The target is an ArpU family phage transcriptional regulator from Ligilactobacillus.

Target sequence: MTQSMTTPLKDIQQINYSIEGVAELSLFQDIDQKKTADNVRQFFKSDFPRIRRMALASADLHSPVSSDMPKSDVVGNTNENGLVKRIWANSCLDSINYALKACDQQSQIIIESEYIKNMARWQIANYLHIEHSQYHRAQRVAYNQFADTFEVQSYGEDLHVYENGSLPGNLGVSDEPNLN

Starting binder: SIEMEIRSGFSRERKYRLLGNLLQASLEEIEELEKIYLRMARKKGNPALEEAFKEVFEEAKEAVEAQ

In silico complex, binder last:
Amino acid sequence: MTQSMTTPLKDIQQINYSIEGVAELSLFQDIDQKKTADNVRQFFKSDFPRIRRMALASADLHSPVSSDMPKSDVVGNTNENGLVKRIWANSCLDSINYALKACDQQSQIIIESEYIKNMARWQIANYLHIEHSQYHRAQRVAYNQFADTFEVQSYGEDLHVYENGSLPGNLGVSDEPNLN
Amino acid sequence: SIEMEIRSGFSRERKYRLLGNLLQASLEEIEELEKIYLRMARKKGNPALEEAFKEVFEEAKEAVEAQ
Repeated sequence: MTQSMTTPLKDIQQINYSIEGVAELSLFQDIDQKKTADNVRQFFKSDFPRIRRMALASADLHSPVSSDMPKSDVVGNTNENGLVKRIWANSCLDSINYALKACDQQSQIIIESEYIKNMARWQIANYLHIEHSQYHRAQRVAYNQFADTFEVQSYGEDLHVYENGSLPGNLGVSDEPNLN
Repeated sequence: SIEMEIRSGFSRERKYRLLGNLLQASLEEIEELEKIYLRMARKKGNPALEEAFKEVFEEAKEAVEAQ
């Protein structure tokens, strides 16, 4: 007790979160919450509708999706690619659903209302008793919670943006199923 | 096992749902999906996940062949 064992204890006193038992939340402290929320927004605007269409549209059909056969990489397997894409899309939907269920109730309602029910933001804010001027803050919280839970439920798909130049993995076309 | 579920992040519930979907597919389709899932696990650098995926796809192939 004769000496301070911690380096800059006074700098740590600026941590505003209720997470008092974890002084080294480097993962949380390194995250750019605004850019992370932007990634989540883009995921729900772009990838999610495509995933839904693939999971739902091919469930009842084994016939060709298109007469022109847009598959260019693998010749001769067009109908099997439709079912493969459906099964993959269902796994992605499972990841999304489990990630949403792991968010707090307000965050789950915000995301589901915006992207599944297509409700206007003012309707959602009224339902949740959130002042309209504060809705964007609640939305950012919801998106950041989803990024946290989705990384777990998606087997490591990382939507976070890190402040020290660490970015989510390249989500290009490399290893994902061909979804053309 | 519970230890593999924790290390891989691939729960027993998620395994059974994937297996149920795979039983609707042909053996060739299951093998194509296996390549996709194993590549994903390898890209993420998660050997426990890779092993868990190998197990579920082997179970699916055996079940489909038994039909």

Every structure and outcome here is a computed prediction, unconfirmed by experiment.

## Step 1: N21E and M40A

The binder's Asn21, in helix 2, rests against target Ile87, and its Met40, in helix 3, against Trp88. What do N21E and M40A do together?

Result: Predicted binding is greatly improved, and this becomes the parent sequence. Glu21 keeps the Ile87 contact, adding a salt bridge to target Arg86 and a hydrogen bond to Asn90, while Ala40 meets target Tyr155. The new polar bonds may help, though neither mutation is tested alone.

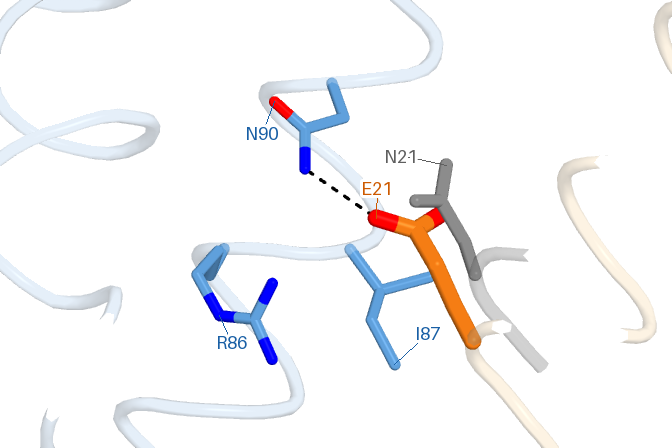
N21E beside target Arg86, Ile87 and Asn90, with the old side chain gray, the new orange and target residues blue. Here and below, any dashes link polar atoms that lie close in one sampled model; a bond that most other predictions lack is treated as absent in the text.

## Step 2: R17M and Y37H

Binder Arg17 forms a salt bridge with target Asp94, while binder Tyr37 touches Trp88 and Tyr155 and hydrogen-bonds to Ser91. How do R17M and Y37H fare?

Result: The variant is expected to be a much weaker binder. Neutral Met17 only grazes Asp94, and the smaller His37 retains Trp88 and the Ser91 bond but loses Tyr155. Either loss could matter.

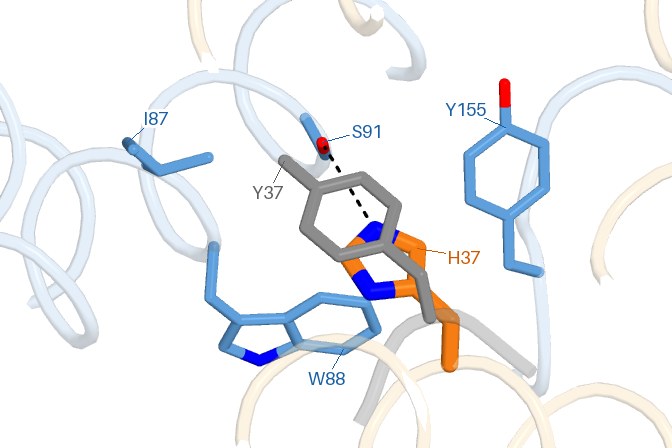
Y37H with target Ile87, Trp88, Ser91 and Tyr155.

## Step 3: F10W

Phe10, in a binder loop, lies against target Tyr155. What follows from enlarging its ring with F10W?

Result: Predicted affinity increases, and F10W is carried forward. Trp10 touches the same tyrosine, while binder Lys43 gains a hydrogen bond to the backbone of target Gly156 and binder Leu49 leaves Tyr155. The benefit may be indirect.

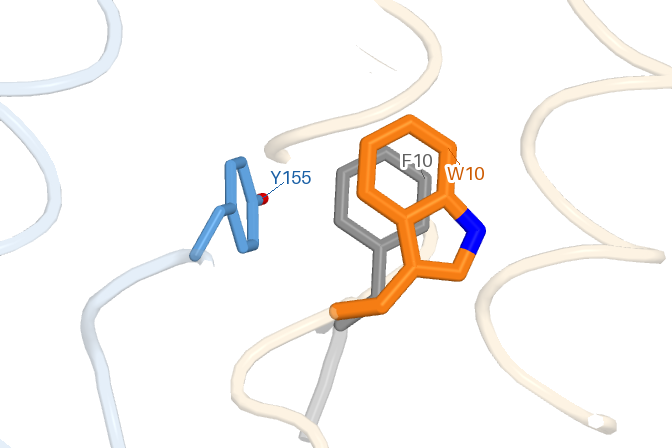
F10W next to target Tyr155.

## Step 4: R7M and R14L

Binder Arg7 has no lasting target contact. Binder Arg14 touches Asp94 and Tyr98 and hydrogen-bonds to Ser95, Tyr155 and the backbones of Ser91 and Gln153. What happens with R7M and R14L?

Result: The pair is predicted to be very harmful. Met7 brushes target Val152, and Leu14 keeps only Asp94. Leucine's side chain cannot hydrogen-bond, so losing the arginine's network is a plausible cause.

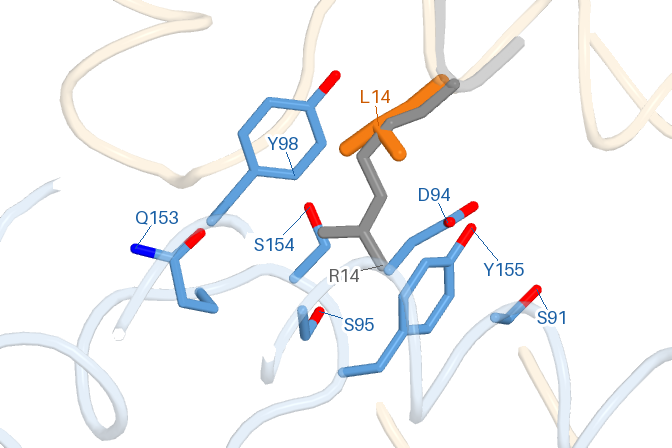
R14L among target Ser91, Asp94, Ser95, Tyr98 and residues 153–155.

## Step 5: L33A

Leu33, in binder helix 3, sits against target Val84 and Ile87. What is the effect of shortening it with L33A?

Result: By the model, this design is far less likely to bind. Ala33 loses Ile87 and scarcely reaches Val84, suggesting that a methyl group is too small to cover this hydrophobic patch.

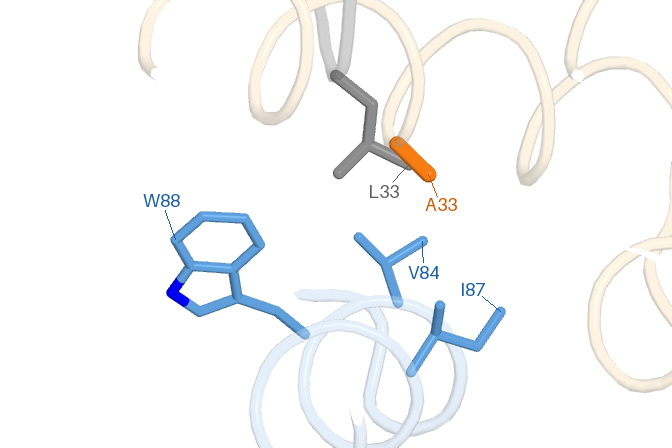
L33A facing target Val84, Ile87 and Trp88.

## Step 6: G9M and L33I

The binder's loop residue Gly9 lightly touches target Val152, Gln153 and Tyr155, and Leu33 covers Val84 and Ile87. How does G9M with L33I compare?

Result: Predicted binding is sharply reduced. Met9 presses more fully against all three neighbours, and Ile33 keeps both partners. These contacts do not explain the drop, although binder Lys43 and Lys44 each lose a hydrogen bond to the target backbone, and Lys44 finds another.

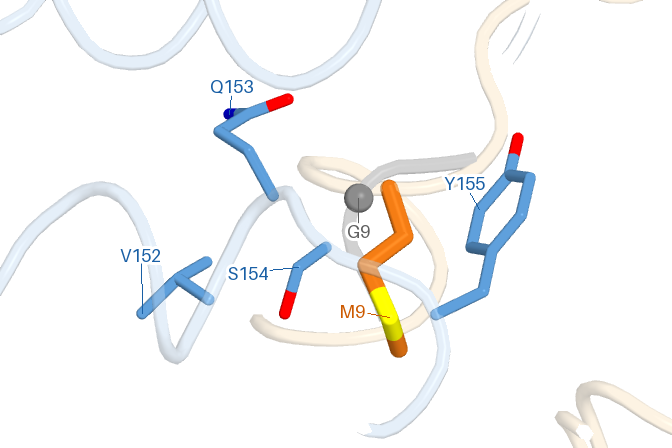
G9M near target residues 152–155, with the old binder overlaid on the new pose.

## Step 7: I36A

Ile36, in binder helix 3, leans on target Trp88. What does I36A change?

Result: Predicted affinity decreases steeply. Ala36 still touches Trp88, but probably buries less of its broad ring.

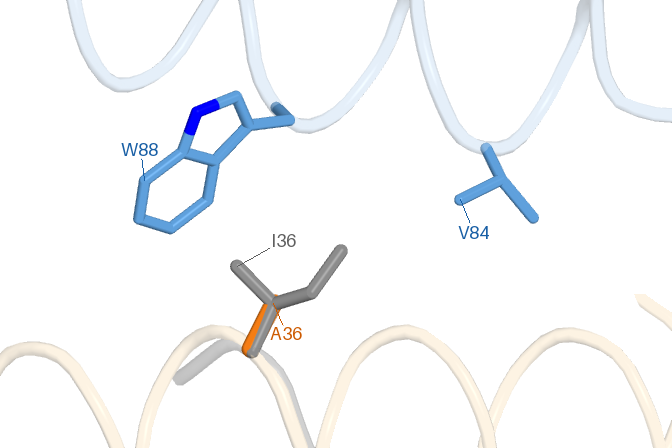
I36A with target Val84 and Trp88.

## Step 8: R14Q and R17H

In binder helix 2, Arg14 bonds to target Ser91, Ser95, Gln153 and Tyr155, and Arg17 pairs with Asp94. What comes of the polar replacements R14Q and R17H?

Result: A weaker binder is expected. The pose shifts, Gln14 has just a hydrogen bond to Asp94, and His17 finds no stable partner. Polarity apparently cannot replace arginine's reach and charge.

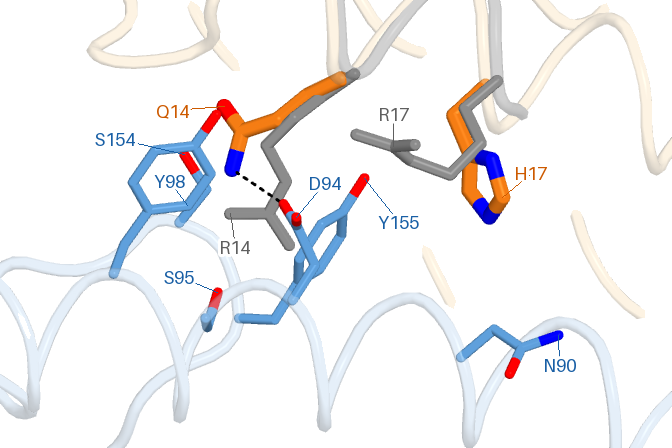
R14Q and R17H near target Asp94, Ser95, Tyr98 and Tyr155, with the old binder overlaid on the new pose.

## Step 9: R14M and R17Q

Both of these binder arginines contact the acidic target Asp94. How do the long, neutral side chains of R14M and R17Q perform?

Result: Predicted binding is greatly reduced. The binder again moves, leaving Met14 on target Tyr98 and Gln17 hardly touching Asp94. The lost salt bridge and hydrogen bonds are likely reasons.

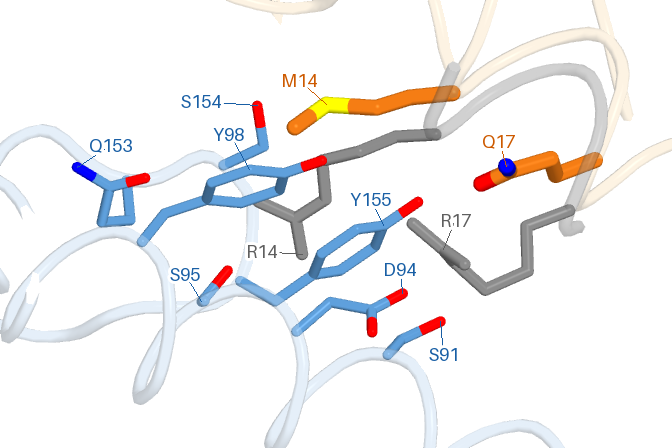
R14M and R17Q near target Ser91, Asp94, Ser95, Tyr98 and Tyr155.

## Step 10: L22R

Leu22, in binder helix 2, just brushes target Ile87. What does introducing a charge with L22R do?

Result: The model finds binding far less likely and cannot place the binder reliably. The leucine may support the binder's own fold, but the contacts cannot settle this.

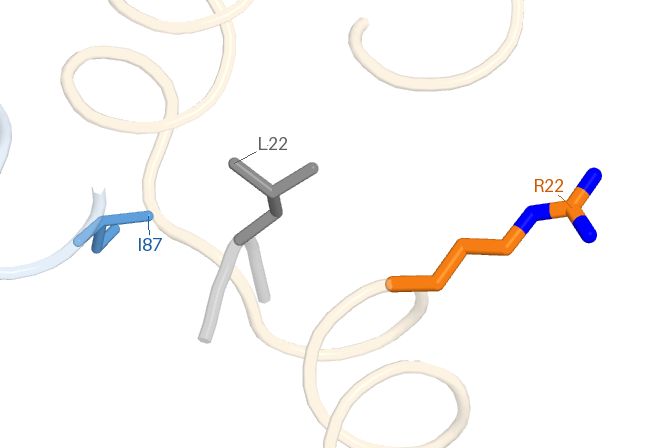
L22R near target Ile87, with the variant overlaid on the parent's pose.

## Step 11: Y16D and A48F

Neither Tyr16 in binder helix 2 nor Ala48 in helix 4 consistently touches the target. What is the outcome of Y16D with A48F?

Result: The pair is predicted to be helpful and joins the parent sequence. Neither new residue has a regular target contact, but binder Lys44 now rests on target Gly156 and binder Leu49 returns to Tyr155. The mutations may act by adjusting how the binder's helices sit.

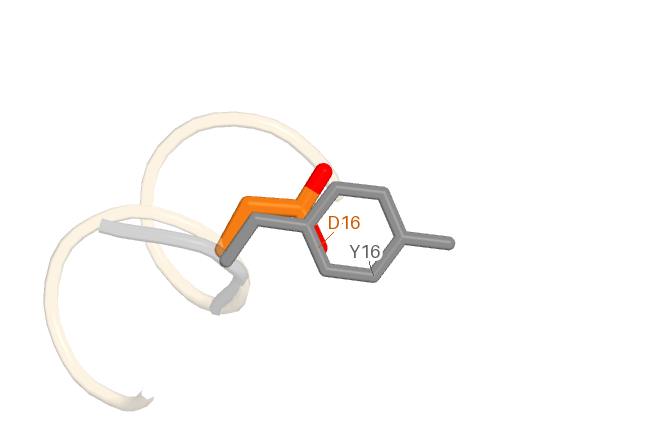
Y16D, with the old binder overlaid on the new pose and no target residue close enough to draw.

## Step 12: W10N and A25R

Two binder loop residues make glancing contacts, Trp10 with target Tyr155 and Ala25 with Leu83. What happens under W10N and A25R?

Result: This is expected to be a far weaker binder, and its placement is too uncertain to read contacts from. Removing an aromatic ring or putting a charge beside a hydrophobic residue could each be responsible.

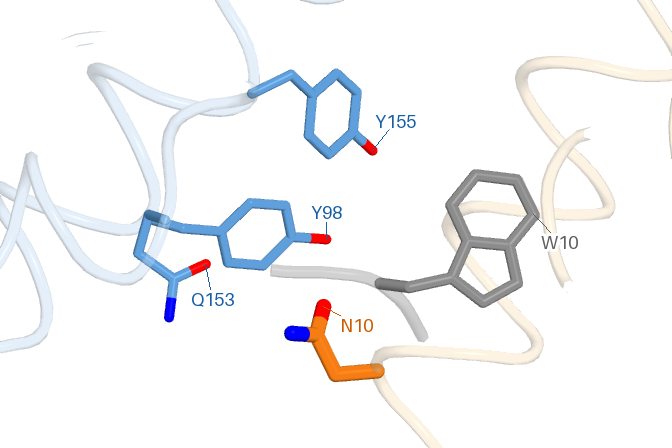
W10N near target Tyr98, Gln153 and Tyr155, with the variant overlaid on the parent's pose.

## Step 13: I36A

Binder Ile36 still lies on target Trp88. How does I36A behave now that the parent sequence carries Asp16 and Phe48?

Result: The mutation is again predicted to be harmful, though less severely. Ala36 only skims Trp88, consistent with a need for more hydrophobic bulk here.

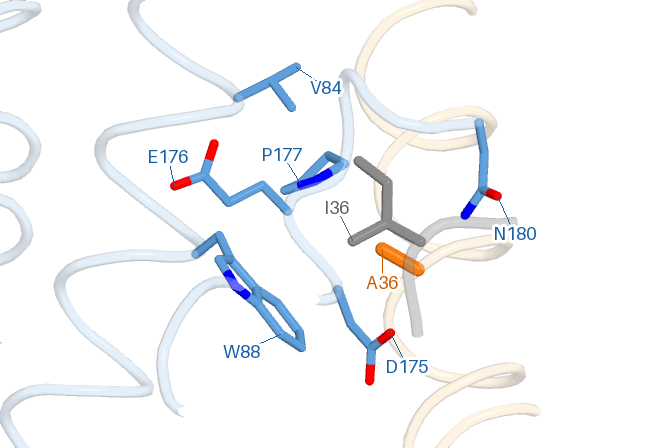
I36A with target Val84, Trp88, Asp175, Glu176, Pro177 and Asn180.

## Step 14: F53M

Phe53, in binder helix 4, contacts target Tyr155. What does exchanging its ring for a flexible chain, F53M, bring?

Result: Predicted affinity decreases greatly. Met53 still reaches Tyr155, but the backbone hydrogen bond between binder Gly9 and target Val152 disappears. The rigid ring may help hold this region in place.

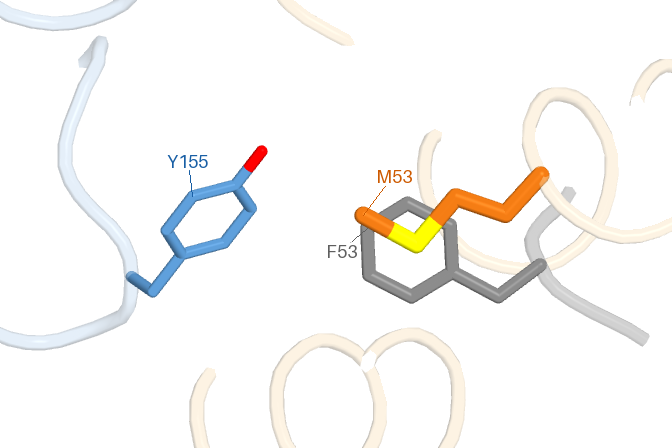
F53M beside target Tyr155.

## Step 15: E21D and I36P

Binder Glu21 touches target Ile87 and hydrogen-bonds to Asn90, while binder Ile36 meets Trp88. How do E21D and I36P work out?

Result: Binding is much less likely, by the model. Both hydrophobic contacts survive, but the shorter Asp21 loses Asn90. Proline, which lacks a backbone NH, may also distort helix 3.

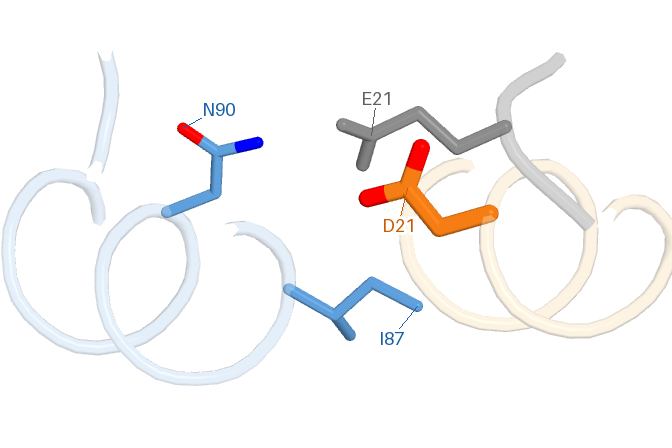
E21D with target Ile87 and Asn90.

## Step 16: M4F and A25F

Met4, in binder helix 1, has no persistent target contact, and binder Ala25 grazes target Leu83. What do two new rings, M4F and A25F, do?

Result: Predicted binding is strongly reduced. Phe4 remains without a partner, while Phe25 settles on target Leu83 and Ile87. Binder Glu21 loses its Asn90 bond and Arg17 loosens against Asp94, so the added bulk may displace helix 2.

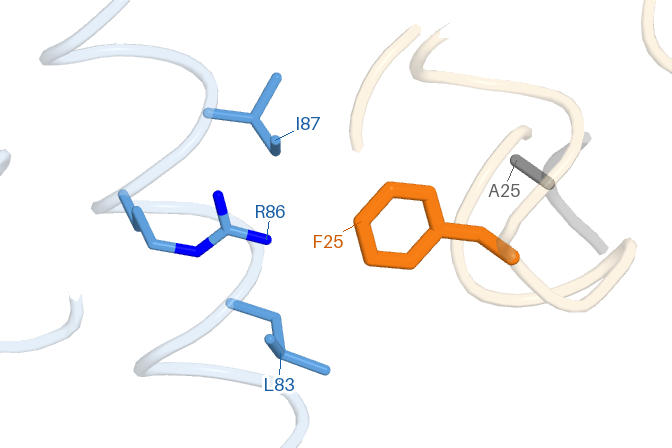
A25F against target Leu83, Arg86 and Ile87.

## What this target wants

The best design comes from step 11 and carries F10W, Y16D, N21E, M40A and A48F. It is expected to be a much stronger binder than the start.

Final binder: SIEMEIRSGWSRERKDRLLGELLQASLEEIEELEKIYLRAARKKGNPFLEEAFKEVFEEAKEAVEAQ

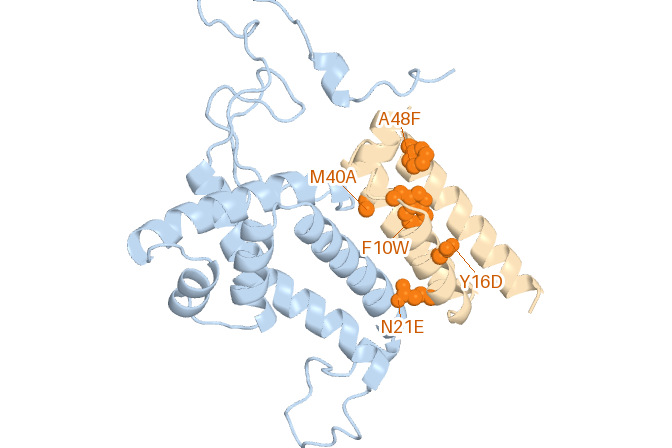
The final complex, with the target pale blue, the binder pale orange and the mutated side chains as orange spheres.

The predictions favor arginines at binder positions 14 and 17, the first bonding to target Ser91, Ser95, Gln153 and Tyr155, the second pairing with Asp94. Every variant replacing them fares worse, though each includes two mutations. Binder Glu21 appears to suit target Asn90, and binder Tyr37 combines a hydrogen bond to Ser91 with contact to Trp88 and Tyr155.

Single mutations give the clearest evidence. They favor substantial hydrophobic side chains at binder positions 33 and 36, covering target Val84, Ile87 and Trp88, and aromatic Trp10 and Phe53 beside target Tyr155. Binder Gly9 and Lys44 add hydrogen bonds to the target backbone nearby.

The predictions disfavor alanine at binder positions 33 and 36, arginine at 22 and methionine at 53. Paired mutations also argue, less directly, against proline at 36 and bulk at 9 or 25, even where that bulk adds contacts.